Target, the FAS1 domain of bovine transforming growth factor-beta-induced protein ig-h3: LSNLYETLGVVGATTTQLYTDRTEKLRPEMEGPGSFTIFAPSNEAWSSLPAEVLDSLVSNVNIELLNALRYHMVDRRVLTDELKHGMALTSMYQNSNIQIHHYPNGIVTVNCARLLKADHHATNGVVHLIDKVI

Starting minibinder: SEEKRRKYYLRQKLANQLEKYIKDYEIPERIERKIMSLNDKELDKLDSLMKKGDIKEAMKIVMQ

The two are predicted to dock like this:
Amino acid sequence: LSNLYETLGVVGATTTQLYTDRTEKLRPEMEGPGSFTIFAPSNEAWSSLPAEVLDSLVSNVNIELLNALRYHMVDRRVLTDELKHGMALTSMYQNSNIQIHHYPNGIVTVNCARLLKADHHATNGVVHLIDKVI
Amino acid sequence: SEEKRRKYYLRQKLANQLEKYIKDYEIPERIERKIMSLNDKELDKLDSLMKKGDIKEAMKIVMQ
């Protein structure tokens, strides 16, 4: 069973994995002890981000990119069967909340990003793919 | 630019704020998509209406 960093690669979230690697602190955290959840944007999600927004995020990888990636993370294992409509999760970025919504057509969103393939278990957490950068 | 990033995330914030006023699950997703597609002037107008608490006018913008 892979750690959280390796699991990003296994599930095809290679752009998220690359950006994690560009930060000094996040890869060691994802390879280390603890238990985390990451709502990882798909490669397509990163490609759809406006270029000016991406440029702003990567202008300072150890502040802006790191903060954005930590906003996608929760400091505990959260599986989809725990995600309820109207629920808020506390992210690893300044305890900012992430809002969970359920829609009748089966769509689940995490801060307006659609949950894609989810519940990818790692030794130290779980990965859920989402269709938009939050 | 930081302003473009701020407005990108403002769209998500406004969508989350408006969801509590919508009871039809299908309509809330359509509203999220509409808000994500607003230009900067429309977005600033929506933001202003939400700050004033004018939910009725805010909904008119997003239900178009």
């Amino acid at each position: 069973l892979s750690n959280l960093y390796e699991t990003l690669g296994v599930v095809g979230a290679t752009t998220t994995q690359l950006y994690t690697d560009r930060t000094e602190k996040l890869r060691p955290e994802m390879e280390g002890p603890g238990s985390f959840t990451i709502f990882a944007p798909s490669n397509e999600a990163w490609s759809s981000l406006p270029a000016e927004v991406l440029d702003s995020l990567v202008s300072n990888v150890n502040i802006e990119l790191l903060n954005a990636l930590r906003y996608h993370m929760v400091d505990r294992r959260v599986l989809t069967d725990e995600l309820k409509h109207g629920m808020a999760l506390t992210s690893m970025y300044q305890n900012s909340n992430i809002q969970i919504h359920h829609y009748p057509n089966g769509i689940v969103t995490v801060n307006c990003a659609r949950l894609l393939k989810a519940d990818h278990h790692a030794t130290n957490g779980v990965v859920h793919l989402i269709d938009k950068v939050i | 630019s930081e302003e473009k990033r701020r407005k990108y995330y403002l769209r998500q914030k406004l969508a989350n704020q408006l969801e509590k006023y919508i009871k039809d699950y299908e309509i809330p997703e359509r509203i999220e998509r509409k808000i994500m597609s607003l230009n900067d002037k429309e977005l600033d107008k929506l933001d202003s209406l939400m700050k004033k608490g004018d939910i009725k006018e805010a909904m008119k913008i997003v239900m178009q």

None of these binders was made or assayed; all structures and effects on binding are predictions.

## Variant 1: position 32

Mutating E to F at position 32 is predicted to stabilize the complex. In the binder's second helix, E32 hydrogen-bonds to target Y103 and rests against C112, whereas F32 lies against target K132. The binder shifts, its K4 gaining a salt bridge and its E19 new hydrogen bonds, so the benefit may partly reflect better seating. This becomes the working design.

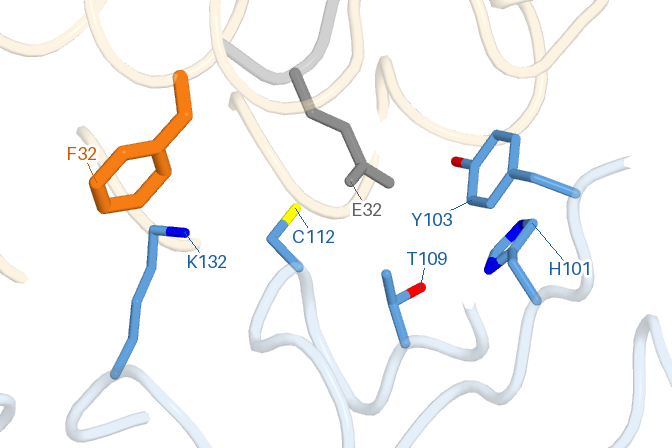
E to F at position 32, with the old side chain gray, the new one orange, and target residues including Y103, C112 and K132 blue. Only one of the repeated predictions is pictured each time, with dashes for its possible hydrogen bonds; the text goes by what most predictions agree on, which may be fewer bonds.

## Variant 2: positions 8, 16 and 19

With Y to N at position 8, N to V at position 16 and E to L at position 19, the binder ranks far worse. The original residues, all in the first helix, meet target V53, N111 and H101 respectively, among others. Leucine cannot supply the side-chain hydrogen bonds of binder E19, but no reliable binding arrangement emerges to show which loss matters most. The mutations are discarded.

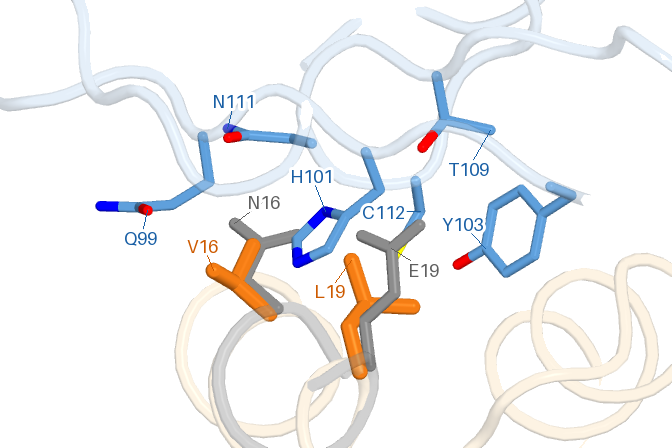
E to L at position 19 and N to V at position 16, with target H101, Y103, T109 and N111.

## Variant 3: position 8

On its own, Y to V at position 8 is predicted to be very harmful. Binder Y8 covers a hydrophobic patch formed by target L49, P50 and V53; with valine, the binder cannot be placed reliably. Valine is also hydrophobic, so the ring's size and reach probably matter. The working design keeps Y8.

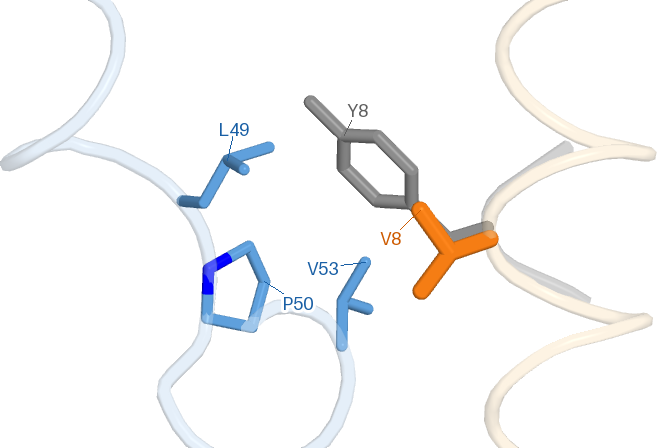
Y to V at position 8, beside target L49, P50 and V53.

## Variant 4: positions 5, 15 and 29

A variant combining R to T at position 5, A to Y at position 15 and E to D at position 29 is predicted to bind more weakly and is dropped. Binder R5 hydrogen-bonds to target S56, touches L57 and forms a salt bridge with E64; short, neutral threonine only touches S56. Since binder Y15 adds packing and D29 preserves a salt bridge to target K132, losing arginine is the likeliest cause.

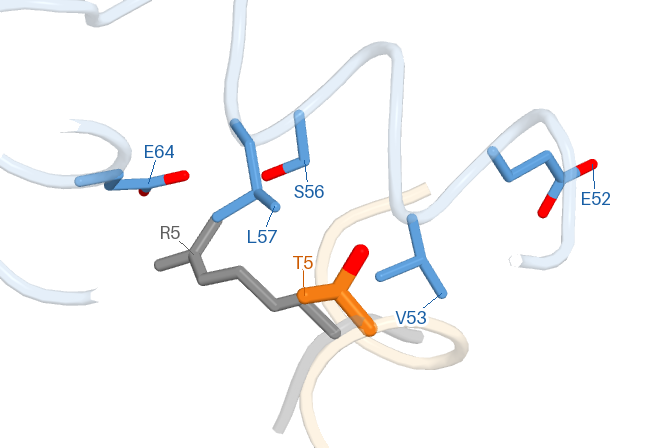
R to T at position 5, with target S56, L57 and E64.

## Variant 5: positions 12, 24 and 32

Together, Q to V at position 12, D to M at position 24 and F to A at position 32 are predicted to destabilize the complex greatly, and are rejected. Valine cannot reproduce the hydrogen bond from binder Q12 to the target V133 backbone, and alanine lacks the ring that meets target K132. Binder D24, beside target P104, is also replaced. Without a dependable structure, the cause stays open.

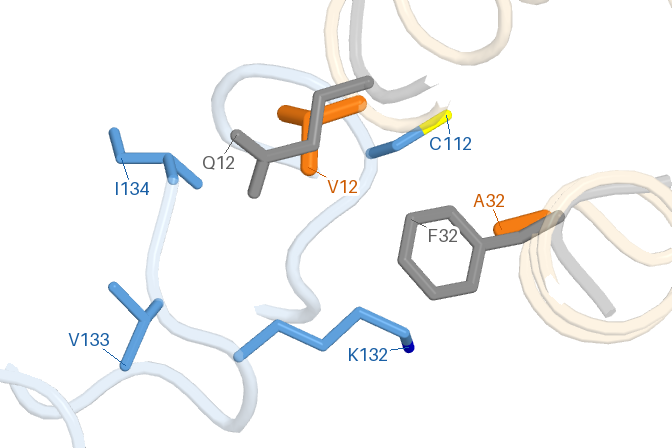
Q to V at position 12 and F to A at position 32, near target K132, V133 and I134.

## Variant 6: positions 2 and 16

Changing E to H at position 2 and N to S at position 16 is predicted to be slightly helpful. Either residue at position 2 only grazes target S56. Binder S16 keeps the contact with target N111 and adds a hydrogen bond, a possible source of the gain, although other contacts also rearrange. Both mutations enter the working design.

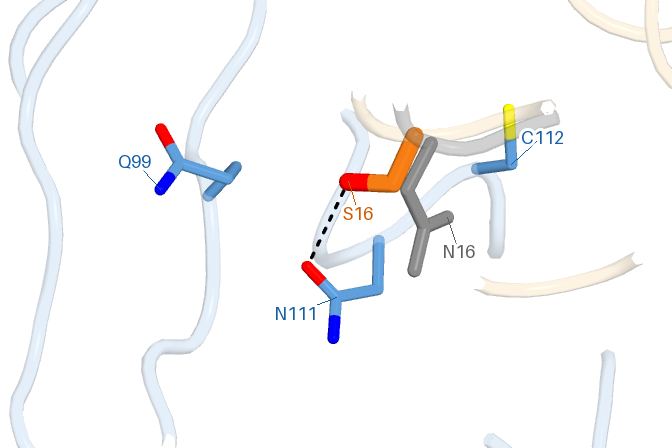
N to S at position 16, with target Q99, N111 and C112.

## Variant 7: positions 23, 24 and 25

The binder ranks better with K to T at position 23, D to E at position 24 and Y to F at position 25, and all three are carried forward. The contacts do not explain why. Loop positions 23 and 24 have no lasting partner before or after, and binder F25 merely brushes target Y103, whereas the tyrosine brushes P104.

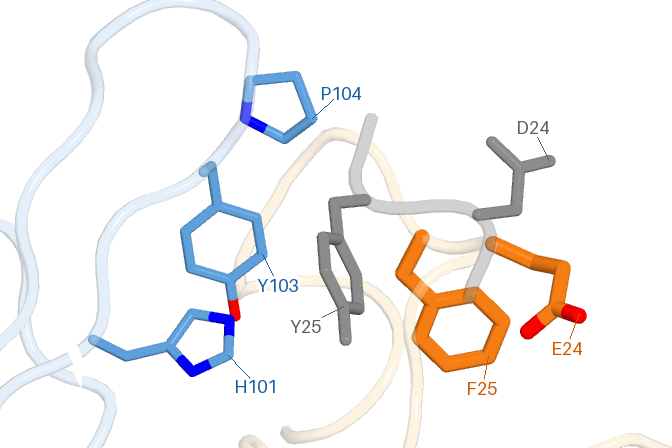
Y to F at position 25 and D to E at position 24, near target H101, Y103 and P104.

## Variant 8: positions 1, 19 and 27

Introducing S to Y at position 1, E to S at position 19 and I to H at position 27 gives a variant predicted to bind much more weakly. Binder E19 hydrogen-bonds to target Y103, T109 and the C112 backbone. Serine, presumably too short to span them, only touches Y103, and the binder shifts. Positions 1 and 27 have little contact to lose, which points to position 19. The working design stands.

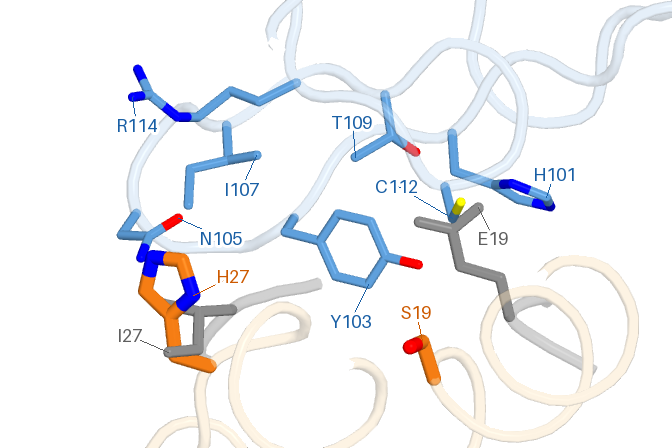
E to S at position 19 and I to H at position 27, with target Y103, I107, T109 and C112.

## Variant 9: positions 20 and 32

Pairing K to Q at position 20 with F to Y at position 32 is predicted to be harmful. Position 20 only skims target H101 either way. Binder Y32 still meets target K132 but loses C112, suggesting that the added hydroxyl fits poorly here. Neither mutation is kept.

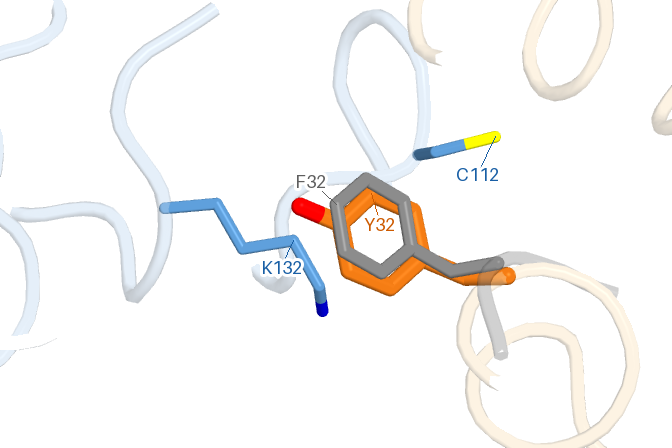
F to Y at position 32, beside target C112 and K132.

## Variant 10: positions 16, 20 and 27

The combination of S to N at position 16, K to P at position 20 and I to T at position 27 ranks far worse and is discarded. Binder N16 gains a hydrogen bond to target N111, while position 27 loses only faint contacts. Proline is the main suspect: lacking a backbone NH, it may distort the first helix beside binder E19, which stops packing against target Y103.

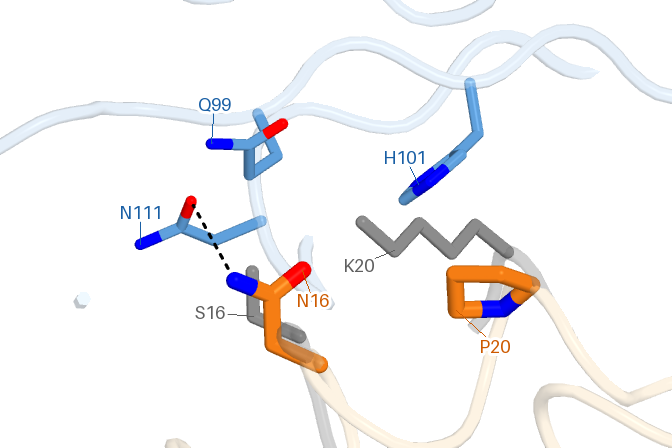
S to N at position 16 and K to P at position 20, with target Q99, H101 and N111.

## Variant 11: positions 7, 12 and 27

Mutating K to S at position 7, Q to K at position 12 and I to T at position 27 is predicted to destabilize the complex. Position 12 moves its hydrogen bond from the backbone of target N111 to that of V133; positions 7 and 27 have little or no contact. The cost may lie elsewhere, as binder K4 and R5 lose contacts with the target helix. The working design is unchanged.

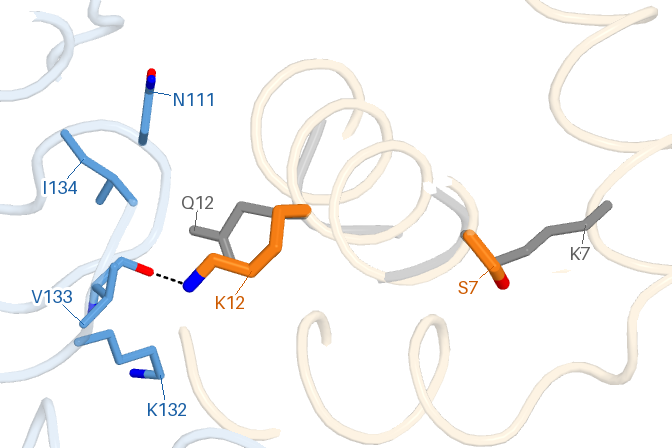
Q to K at position 12 and K to S at position 7, with target N111, V133 and I134.

## Variant 12: positions 9, 16 and 25

With Y to S at position 9, S to Y at position 16 and F to M at position 25, the variant ranks slightly worse and is set aside. Binder Y16 adds contact with target C112, and binder M25 with target P104 and N105. However, position 9 loses its light contacts, binder K4 its salt bridge and R5 its hydrogen bonds to target S56, perhaps outweighing the new packing.

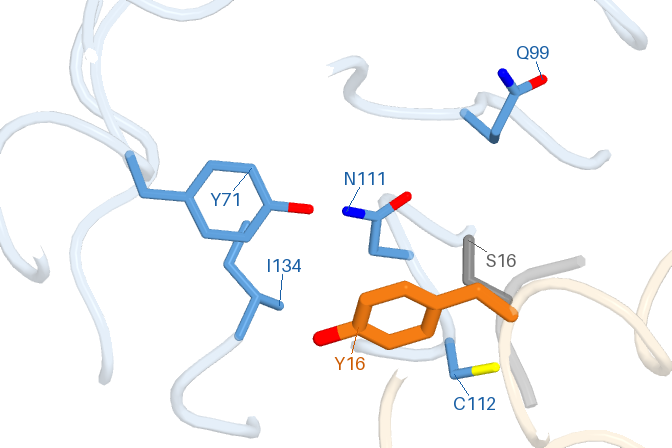
S to Y at position 16, near target N111, C112 and I134.

## Variant 13: positions 16, 32 and 57

Combining S to N at position 16, F to Q at position 32 and E to G at position 57 is predicted to be very harmful. Binder N16 and Q32 add hydrogen bonds to target N111 and K132 respectively, yet binder K4 loses its salt bridge. Removing the aromatic ring may be costly, and glycine could loosen the fourth helix, away from the interface. None is retained.

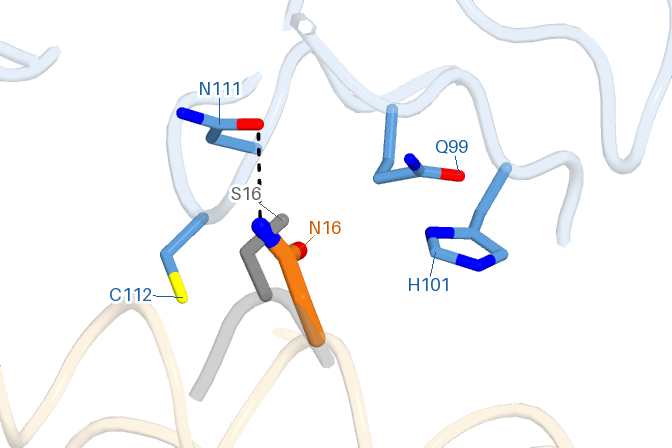
S to N at position 16, with target Q99, H101, N111 and C112.

## Variant 14: positions 9, 26 and 28

A binder carrying Y to M at position 9, E to Y at position 26 and P to F at position 28 is predicted to bind slightly more tightly and becomes the working design. Binder M9 reaches target Y71, while position 26 loses its backbone hydrogen bond to target N105. Position 28 keeps target Y103 but trades I107 and T109 for C112, and binder F25 settles onto the vacated surface. This repacking may narrowly offset the lost hydrogen bonding.

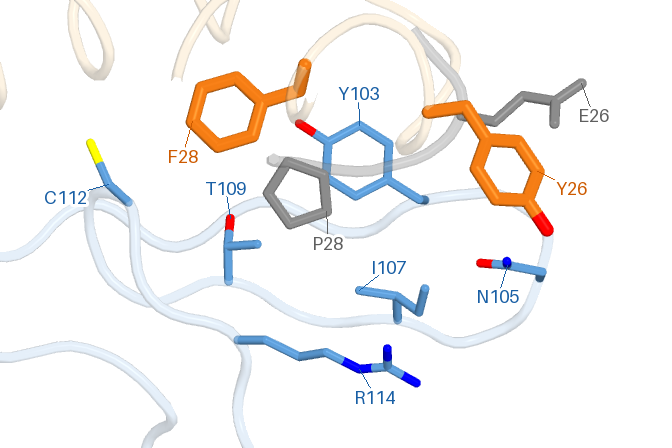
P to F at position 28 and E to Y at position 26, with target Y103, N105, I107 and C112.

## Variant 15: positions 9 and 16

Changing M to Y at position 9 and S to N at position 16 is predicted to stabilize the complex. Position 9 exchanges target Y71 for I134. Asparagine, longer than serine, turns glancing contacts into packing against target N111 and C112 and a hydrogen bond to N111. Binder R5 also regains its hydrogen bonds to target S56. Either mutation could be responsible, and both are kept.

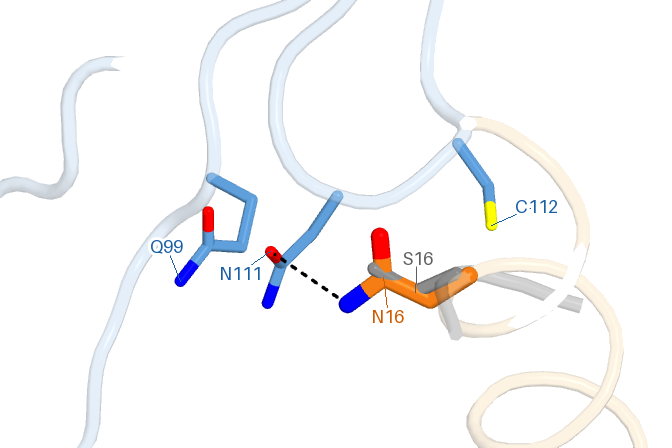
S to N at position 16, beside target Q99, N111 and C112.

## Variant 16: positions 2, 12 and 28

Together, H to A at position 2, Q to K at position 12 and F to L at position 28 are predicted to be helpful, and join the working design. Position 2 remains peripheral, position 12 moves its hydrogen bond from the target V133 backbone to that of I134, and leucine preserves packing against target Y103 and C112. Binder E19 gains hydrogen bonds to target H101 and C112, possibly because the smaller leucine allows a closer fit. Since K12 also appears in variant 11, its own contribution is uncertain.

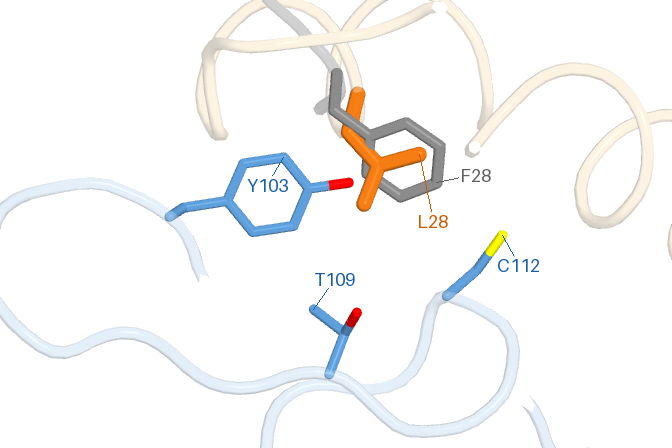
F to L at position 28, with target Y103, T109 and C112.

## Variant 17: positions 16, 20 and 25

Mutating N to T at position 16, K to T at position 20 and F to Y at position 25 is predicted to be harmless, ranking about the same. Binder T16 still meets target N111, position 20 stays marginal, and binder Y25 covers target Y103, I107, T109 and R114 just as phenylalanine does. The working design stays as it is.

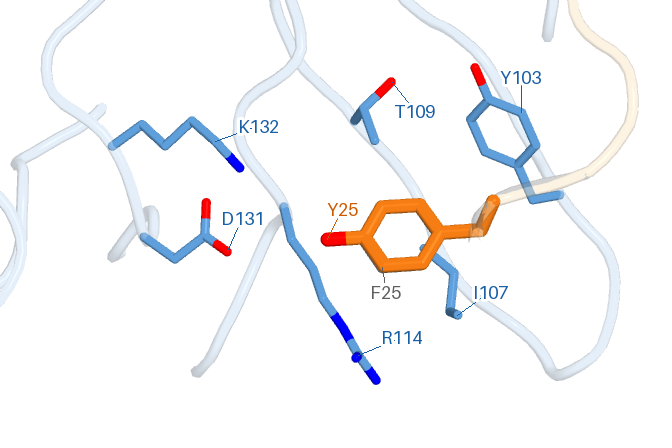
F to Y at position 25, with target Y103, I107, T109 and R114.

## Variant 18: positions 16 and 25

With N to F at position 16 and F to L at position 25, the variant is predicted to bind much more weakly and is dropped. Binder L25 keeps target Y103 and I107 but loses T109 and R114, suggesting that this strand surface suits a broad ring. Binder F16 adds contacts with target C112 and I134, but its bulk could also carry a cost.

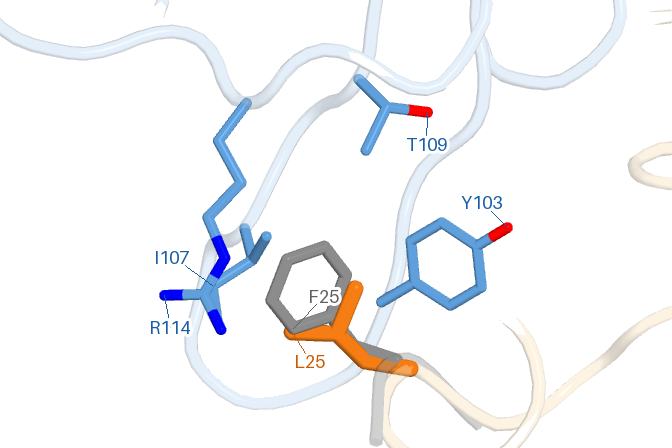
F to L at position 25, beside target Y103, I107, T109 and R114.

## The resulting design

Variant 16 is the best overall, ranking far better than the starting binder, with a confidently predicted interface.

Final sequence: SAEKRRKYYLRKKLANQLEKYITEFYILERIFRKIMSLNDKELDKLDSLMKKGDIKEAMKIVMQ

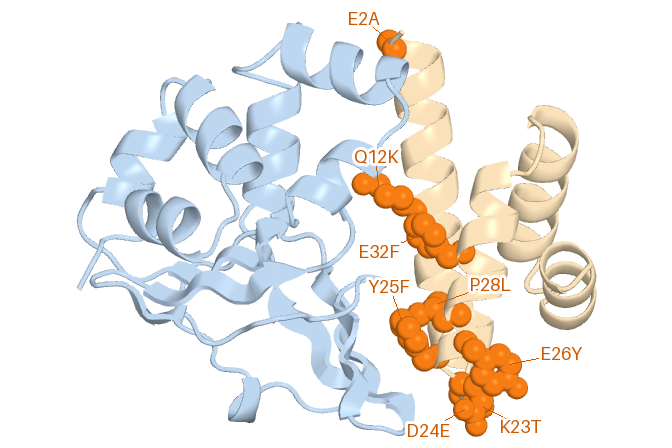
The final complex, with the target pale blue, the binder pale orange and side chains that differ from the start as orange spheres.

Along the binder's first helix, the predictions favor positive residues at positions 4 and 5, facing target E52 and E64, and tyrosine at position 8 over target L49, P50 and V53. They also favor a long hydrogen-bond donor at position 12 for the target backbone around I134, a compact polar residue at position 16 beside target N111, and glutamate at position 19 to link target H101, Y103, T109 and C112.

In the second helix, the predictions favor hydrophobic packing: F or Y at position 25 across the target strands, leucine at position 28 against target Y103 and C112, and phenylalanine at position 32 against target C112 and K132. They argue against shortening binder residues 5, 8 or 19, placing bulky rings at position 16, removing the rings at positions 25 or 32, and introducing proline or glycine into helices. Only positions 8 and 32 are examined by single mutations; the other preferences are inferred from contacts and combined changes.